Nanobody variants against a NIPSNAP domain-containing protein

The target is a NIPSNAP domain-containing protein, possibly a single domain of it. Its binding site spans helices and strands and is rich in aromatic side chains.

Target sequence: MVTCVIHYRVDADKLAEFEQYAKLWISLVNKFGGQHQGYFLPSEGDNNLAIAMFTFASLAKYEEYRNASFADEDCQAAFEYAKQTKCIQSYRRSFMRPVFGE

Starting nanobody: QVQLVESGGGLVQPGGSLRLSCAASGFTFSSNAMTWVRQAPGKGPEWIAVIESNGSTLRTDSTKGRFTISRDNAKNTLYLQMTSLKPEDTALYYCAKEGSSGRGGGLAYRGPGTQVTVSS

Structure prediction before any mutation:
Amino acid sequence: MVTCVIHYRVDADKLAEFEQYAKLWISLVNKFGGQHQGYFLPSEGDNNLAIAMFTFASLAKYEEYRNASFADEDCQAAFEYAKQTKCIQSYRRSFMRPVFGE
Amino acid sequence: QVQLVESGGGLVQPGGSLRLSCAASGFTFSSNAMTWVRQAPGKGPEWIAVIESNGSTLRTDSTKGRFTISRDNAKNTLYLQMTSLKPEDTALYYCAKEGSSGRGGGLAYRGPGTQVTVSS
């Protein structure tokens, strides 16, 4: 299993837009065989930090998702929404091995 | 304005090598993840590799060990070193700036592409 962890720098004046973006991607990742573990938006502290985590069975499954997203209308709309709102300033992405409790 | 211009494609025999380049301008290249995407005739776009702003890379299984993505931030240039080329690698290859989403972005931030043809 592989978990993609994304640390976003978000525009603090556009948190509502980022929340809408997050809701789109939760369903889209799940549509393409991922398990989205949620978005985490600012509550207290750093108002520019958001985190997303989603897991695929393998890196090959993540690759299939990336390729399928190029042709998917809903994914293209979500890309356009992020572009138009500019709610995301930057990001860092890591691919990590998840560990779960028993 | 984001501009990306690919070069280095051409006709090559199976087993051959090519190095693709992508000249970038209109954005802070060193702060952005960059990708190579290819599209073969009659097929959809295929993600090949991404290089993060810090130099970390991720490649597809189908090209693992044959293609290497790299960047030169001082020259605002992205590279794809291709070796052991196969006829199945025949495609239009283009570089793309990853959108601010971290999800690969659409095709709106790509160059026109450079054709790679692998044929005997």

All structures and binding outcomes here are computer predictions, not measurements. Numbering runs sequentially along each chain, with no antibody scheme. Every edit is in the binder, and each mutant is built on and compared with the baseline, the best design so far.

Q: Ser101 in CDR3 rests against target Tyr21, and its backbone hydrogen-bonds to target Tyr8 and Tyr21. How does p.Ser101Gly fare?

A: It is favored by the calculation and becomes the baseline. Gly101 keeps only the bond to target Tyr8, so contacts do not explain the gain. Glycine may ease the loop's turn.

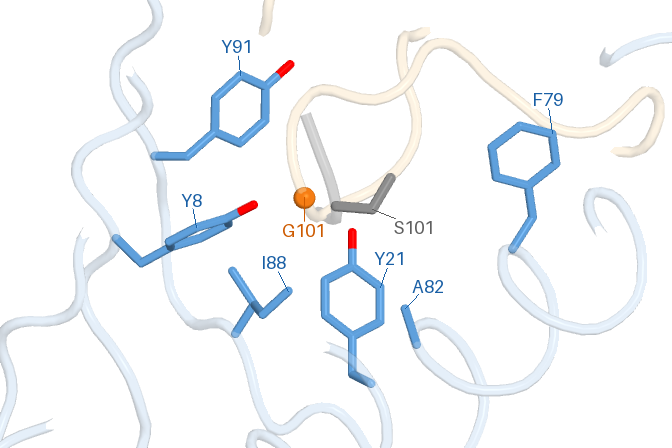
The p.Ser101Gly site, with the old side chain gray, the new residue orange and target residues, including Tyr8 and Tyr21, blue. The close-ups each come from a single predicted structure, whose polar contacts are dashed; the text goes by what most predictions agree on, which may be fewer bonds.

Q: Leu58 in CDR2 nestles against target Leu59, Tyr62 and Phe95. What does p.Leu58Phe do?

A: The calculation disfavors it. No reliable pose emerges, but the ring may be too bulky for this hydrophobic patch.

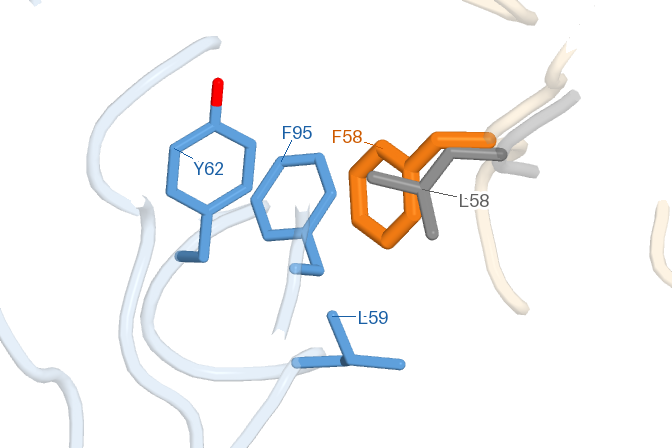
The p.Leu58Phe site with target Leu59, Tyr62 and Phe95.

Q: Binder Asn54 has no steady contact, while Leu107 in CDR3 leans on target Phe70. What about p.Asn54Leu with p.Leu107Gly?

A: The pair is disfavored, and its placement is uncertain. Removing leucine could uncover target Phe70, though either edit may be responsible.

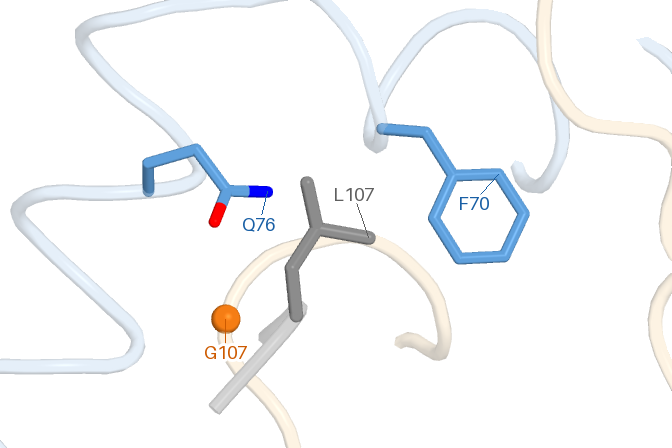
The p.Leu107Gly site, overlaid on the earlier pose, with target Phe70 and Gln76.

Q: How does p.Leu58Asn fare, replacing the leucine that meets target Leu59, Tyr62 and Phe95?

A: The calculation strongly disfavors it and gives no dependable pose. Taken with the phenylalanine result, this suggests that the patch prefers a medium-sized nonpolar side chain.

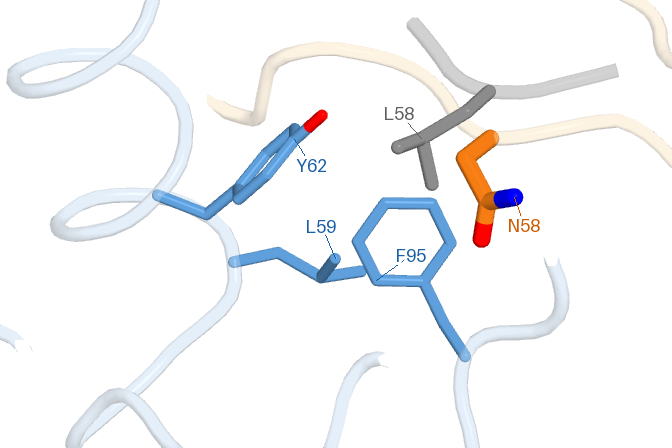
The p.Leu58Asn site with target Leu59, Tyr62 and Phe95.

Q: Gly102 in CDR3 makes a backbone hydrogen bond to target Arg93. What follows from p.Gly102Lys?

A: This mutant is strongly disfavored. Its contacts cannot be assigned confidently; lysine may crowd the site or disturb a bend that needs glycine.

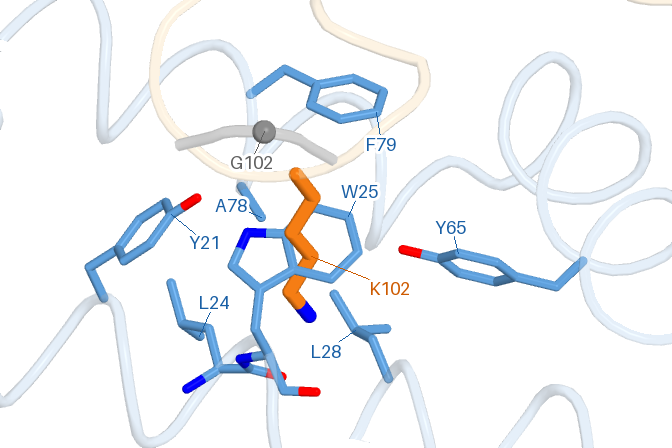
The p.Gly102Lys site, overlaid on the earlier pose, with target Tyr21, Trp25 and Tyr65.

Q: Glu52 in CDR2 lies against target Arg93 in a salt bridge, and binder Gly106 grazes target Gln76 and Phe79. How do p.Glu52Tyr and p.Gly106Val fare together?

A: They are strongly disfavored, with no trustworthy pose. Loss of the charge pair is a plausible cause, as is valine straining CDR3.

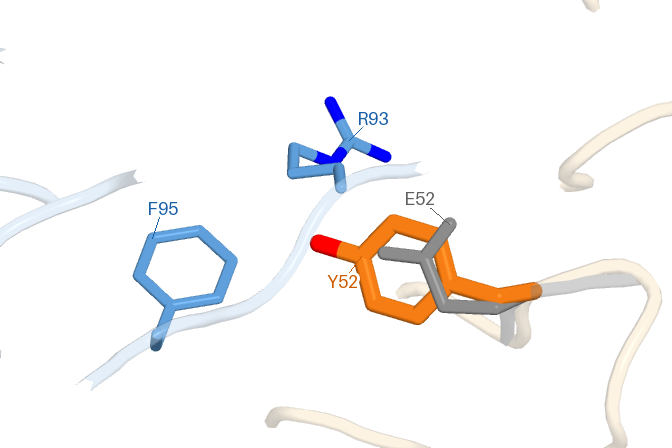
The p.Glu52Tyr site, overlaid on the earlier pose, with target Arg93 and Phe95.

Q: Gly104 in CDR3 only brushes target Arg66, Phe79 and Arg93. What does p.Gly104Glu do?

A: It is disfavored, so the baseline still carries only p.Ser101Gly. The nearby arginines might seem to suit an acid, and without a reliable pose the result remains unexplained.

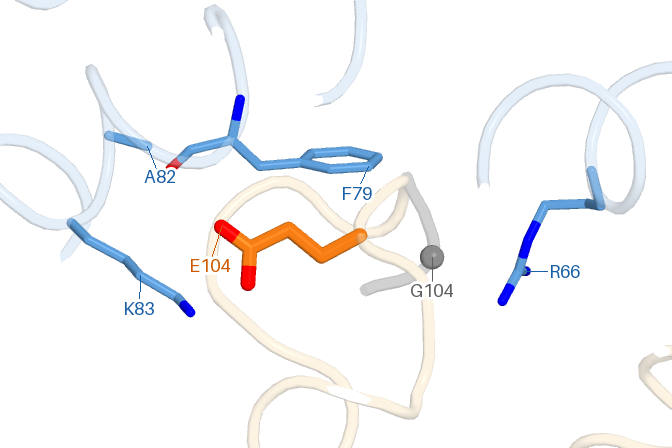
The p.Gly104Glu site with target Arg66, Phe79 and Lys83.

Q: Arg103 in CDR3 sits among target Ile6, Trp25 and Phe54 and hydrogen-bonds to target Tyr39. What comes of reversing its charge with p.Arg103Glu?

A: The calculation favors it, and the edit is kept. Glu103 contacts target Ile6, Tyr21 and Trp25 and hydrogen-bonds to target Tyr8, Tyr21 and Tyr39, while its backbone bonds to target Tyr65. Tyrosine hydroxyls are good donors to a carboxylate, which probably outweighs binder Ser100 loosening from target Ile88.

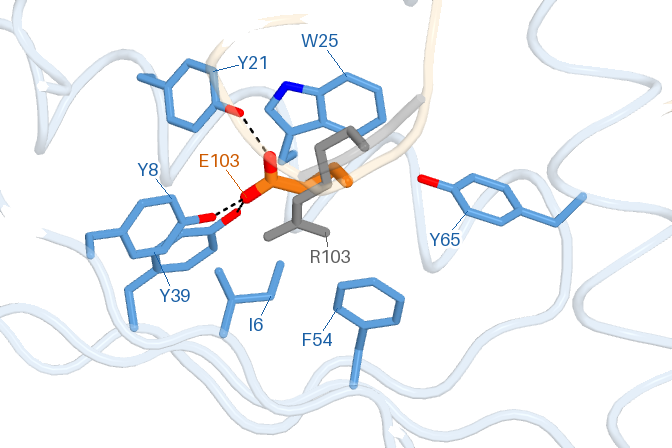
The p.Arg103Glu site with target Tyr8, Tyr21, Trp25 and Tyr39.

Q: Binder Ser100 now skims target Ala82, Lys83, Ile88 and Tyr91, and binder Gly104 skims target Tyr65, Arg66, Phe79 and Arg93. What about p.Ser100Pro with p.Gly104Glu?

A: The pair is favored, and both edits enter the baseline. Pro100 presses on target Phe79 and Ala82, Glu104 meets target Trp25, and binder Tyr109 gains contact with target Phe79. Proline may brace the loop. Glu104 alone was disfavored, but that was beside Arg103, so the credit cannot be assigned.

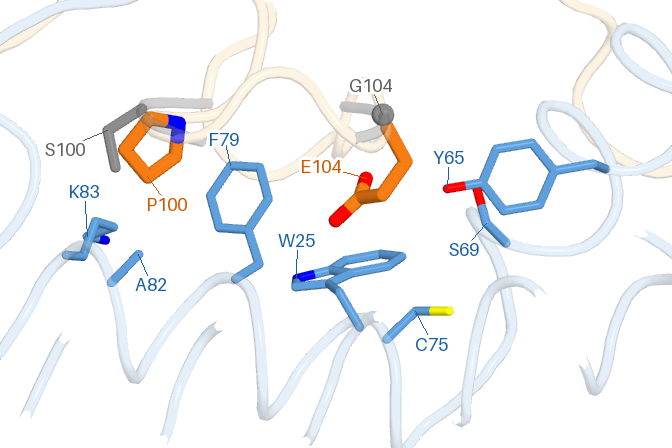
The p.Ser100Pro and p.Gly104Glu sites with target Trp25, Phe79 and Ala82.

Q: Binder Glu103 fills the tyrosine-lined pocket, hydrogen-bonding within it, and binder Glu104 touches target Trp25. What happens with p.Glu103Gly plus p.Glu104Gly?

A: The calculation strongly disfavors this mutant. Both glycines make only glancing contacts, including with target Trp25 and Arg66. Emptying the pocket is a likely cost, although the edits are not separated here.

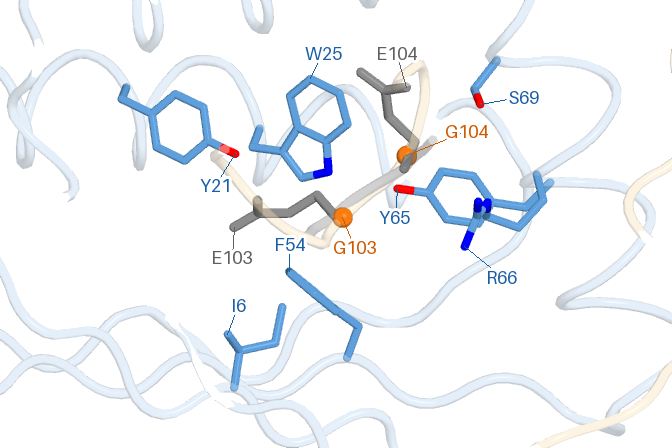
The p.Glu103Gly and p.Glu104Gly sites with target Tyr21, Trp25 and Arg66.

Q: Binder Gly101 bonds through its backbone to target Tyr8, and binder Leu107 rests on target Phe70. How do p.Gly101Phe and p.Leu107Ile fare?

A: Together they are strongly disfavored, and no clear pose results. The ring may not fit where glycine sat, or isoleucine's branching may suit target Phe70 less well.

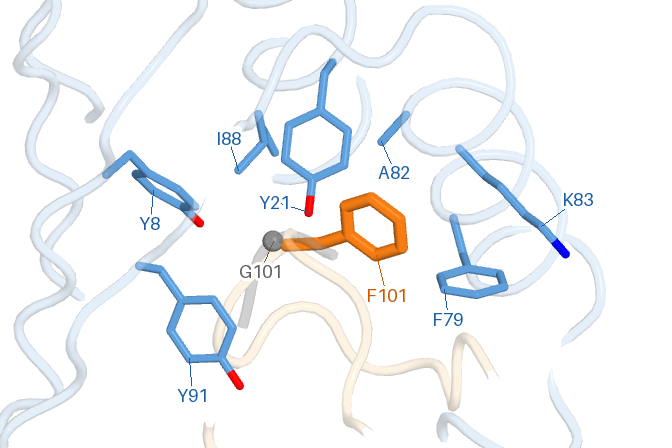
The p.Gly101Phe site with target Tyr8, Tyr21 and Ile88.

Q: Binder Glu104 contacts target Trp25, while binder Gly105 lightly touches target Arg66 and Phe70. What do p.Glu104Gly and p.Gly105Ser do?

A: This combination is favored and becomes the baseline. Gly104 makes little contact, but Ser105 settles against target Phe70. Binder Leu107 gains a backbone-to-backbone hydrogen bond with that residue and contact with target Ala71, and binder Glu98 packs against target Arg93. Binder Trp47 and Tyr109 lose target Phe70 and Lys83, respectively. The loop may seat better overall, through either edit or both.

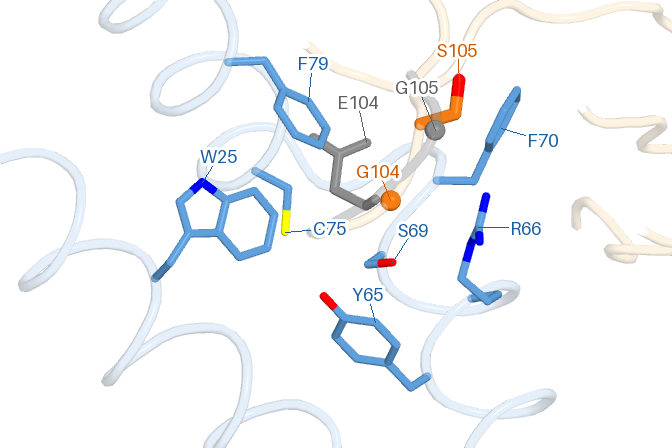
The p.Glu104Gly and p.Gly105Ser sites with target Trp25, Arg66 and Phe70.

Q: The backbone of Gly99 in CDR3 hydrogen-bonds to target Tyr91. What is the effect of p.Gly99Ala?

A: It is disfavored by the calculation. Ala99 keeps the bond and touches target Phe79, and binder Ser105 gains bonds to target Arg66 and Ser69. However, binder Glu98 and Pro100 lose packing against target Arg93 and Ala82, respectively, and the backbone bond to target Phe70 disappears. Even a methyl group seems to shift the loop.

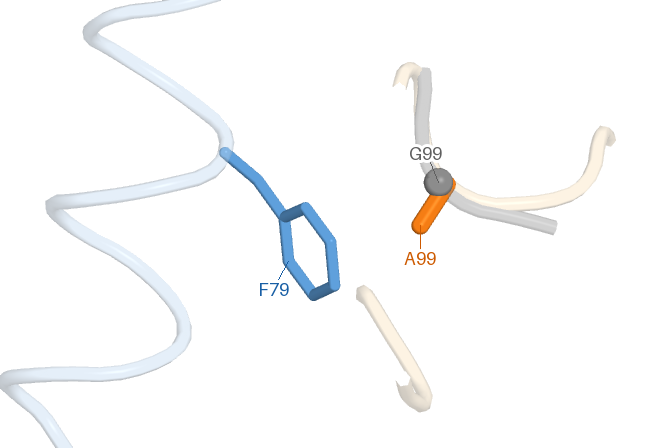
The p.Gly99Ala site with target Phe79.

Q: The side chain of binder Glu103 hydrogen-bonds to target Tyr8, Tyr21 and Tyr39. How does p.Glu103Gln compare?

A: The calculation disfavors it. Gln103 touches target Trp25 and Phe54 and bonds to target Tyr65, but the other tyrosine bonds vanish, as does the loop's backbone bond to target Phe70. Since the shapes are similar, the carboxylate itself probably matters.

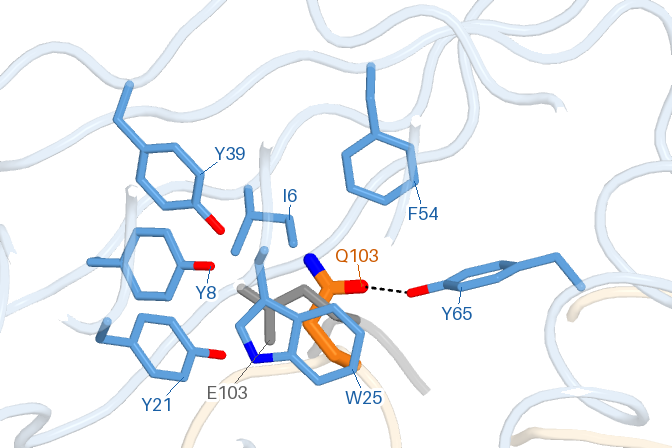
The p.Glu103Gln site with target Tyr8, Tyr21, Tyr39 and Tyr65.

Q: Binder Pro100 lies on target Phe79 and Ala82, and binder Glu103 bonds to the pocket's tyrosines. What about p.Pro100Thr with p.Glu103Tyr?

A: The mutant is disfavored. Thr100 makes only faint contact. Tyr103 reaches target Val29 and bonds to target His36 and Tyr39, but no longer bonds to target Tyr8 or Tyr21. Losses at either position could outweigh the fuller pocket.

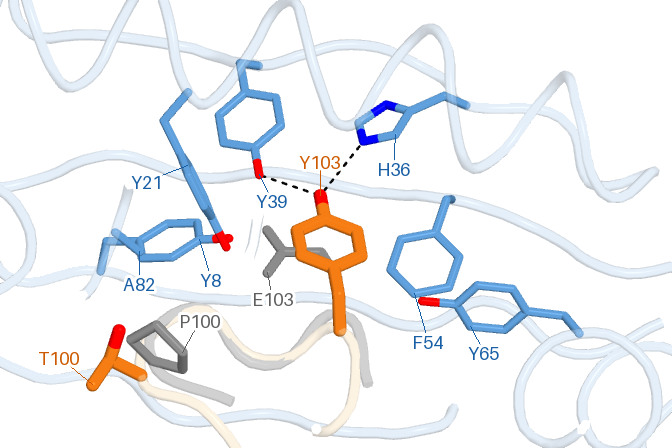
The p.Pro100Thr and p.Glu103Tyr sites with target His36, Tyr39 and Ala82.

Q: Binder Glu103 holds the same tyrosines, and binder Gly106 grazes target Phe70 and Phe79. How do p.Glu103Phe and p.Gly106Arg fare?

A: The calculation strongly disfavors them. Phe103 packs widely, but its ring cannot replace the carboxylate's hydrogen bonds. Arg106 meets target Phe79 and forms a salt bridge with target Glu80, yet lies near the positive target Lys83. Both lost bonds and repulsion may contribute.

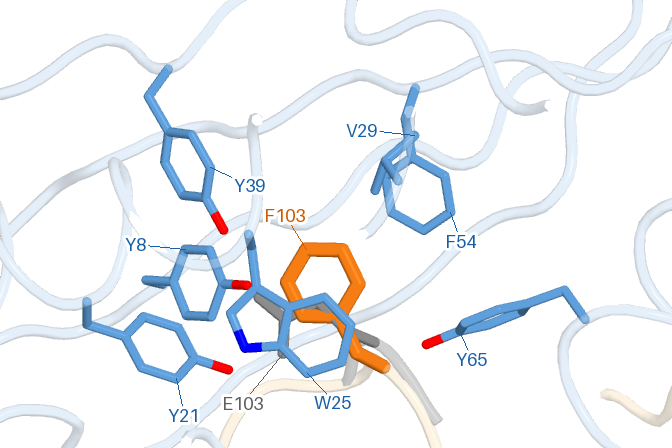
The p.Glu103Phe site with target Tyr21, Trp25, Val29 and Tyr39.

Q: Binder Gly99 bonds to target Tyr91, while binder Leu107 contacts target Phe70, Ala71 and Gln76 and bonds to the Phe70 backbone. What do p.Gly99Ser and p.Leu107Ile do?

A: They are strongly disfavored. Ser99 touches target Phe79 and Ile107 only target Phe70, and both backbone bonds are lost. Although binder Ser105 gains hydrogen bonds, either edit may push the loop out of register.

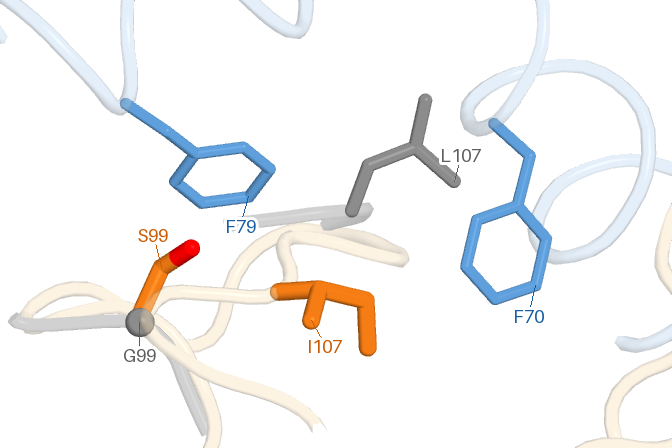
The p.Gly99Ser and p.Leu107Ile sites with target Phe70 and Phe79, the old binder overlaid on the new pose.

The best design overall carries p.Ser100Pro, p.Ser101Gly, p.Arg103Glu and p.Gly105Ser. The calculation strongly favors it over the start and models its interface with confidence.

Final sequence: QVQLVESGGGLVQPGGSLRLSCAASGFTFSSNAMTWVRQAPGKGPEWIAVIESNGSTLRTDSTKGRFTISRDNAKNTLYLQMTSLKPEDTALYYCAKEGPGGEGSGLAYRGPGTQVTVSS

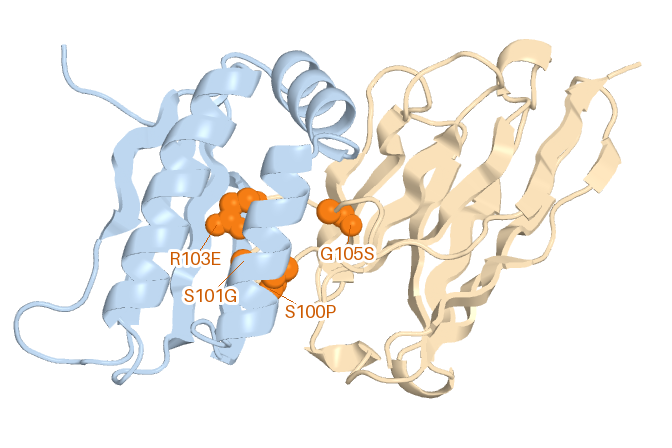
The whole final complex, with the target pale blue, the binder pale orange and side chains that differ from the start as orange spheres.

Against this target, the predictions favor a CDR3 that places glutamate at position 103, bonded to target Tyr8, Tyr21 and Tyr39 in a pocket also lined by Ile6, Trp25 and Phe54. Binder Glu52 and Glu98 pair with target Arg93, and Glu98 also with target Arg66. Leucine at binder position 58 suits target Leu59, Tyr62 and Phe95, with framework Trp47 lying along target Tyr62, Glu63 and Arg66. Binder Val37, Pro45, Ser105, Leu107 and Arg110 surround target Phe70, and binder Pro100 and Tyr109 cover target Phe79. Pro100 and Ser105 are supported only as parts of paired edits.

The predictions also favor glycine at binder positions 99, 101 and 102. They argue against phenylalanine or asparagine at 58, giving up the carboxylate at 103, and adding bulk to the loop at the expense of its existing backbone hydrogen bonds.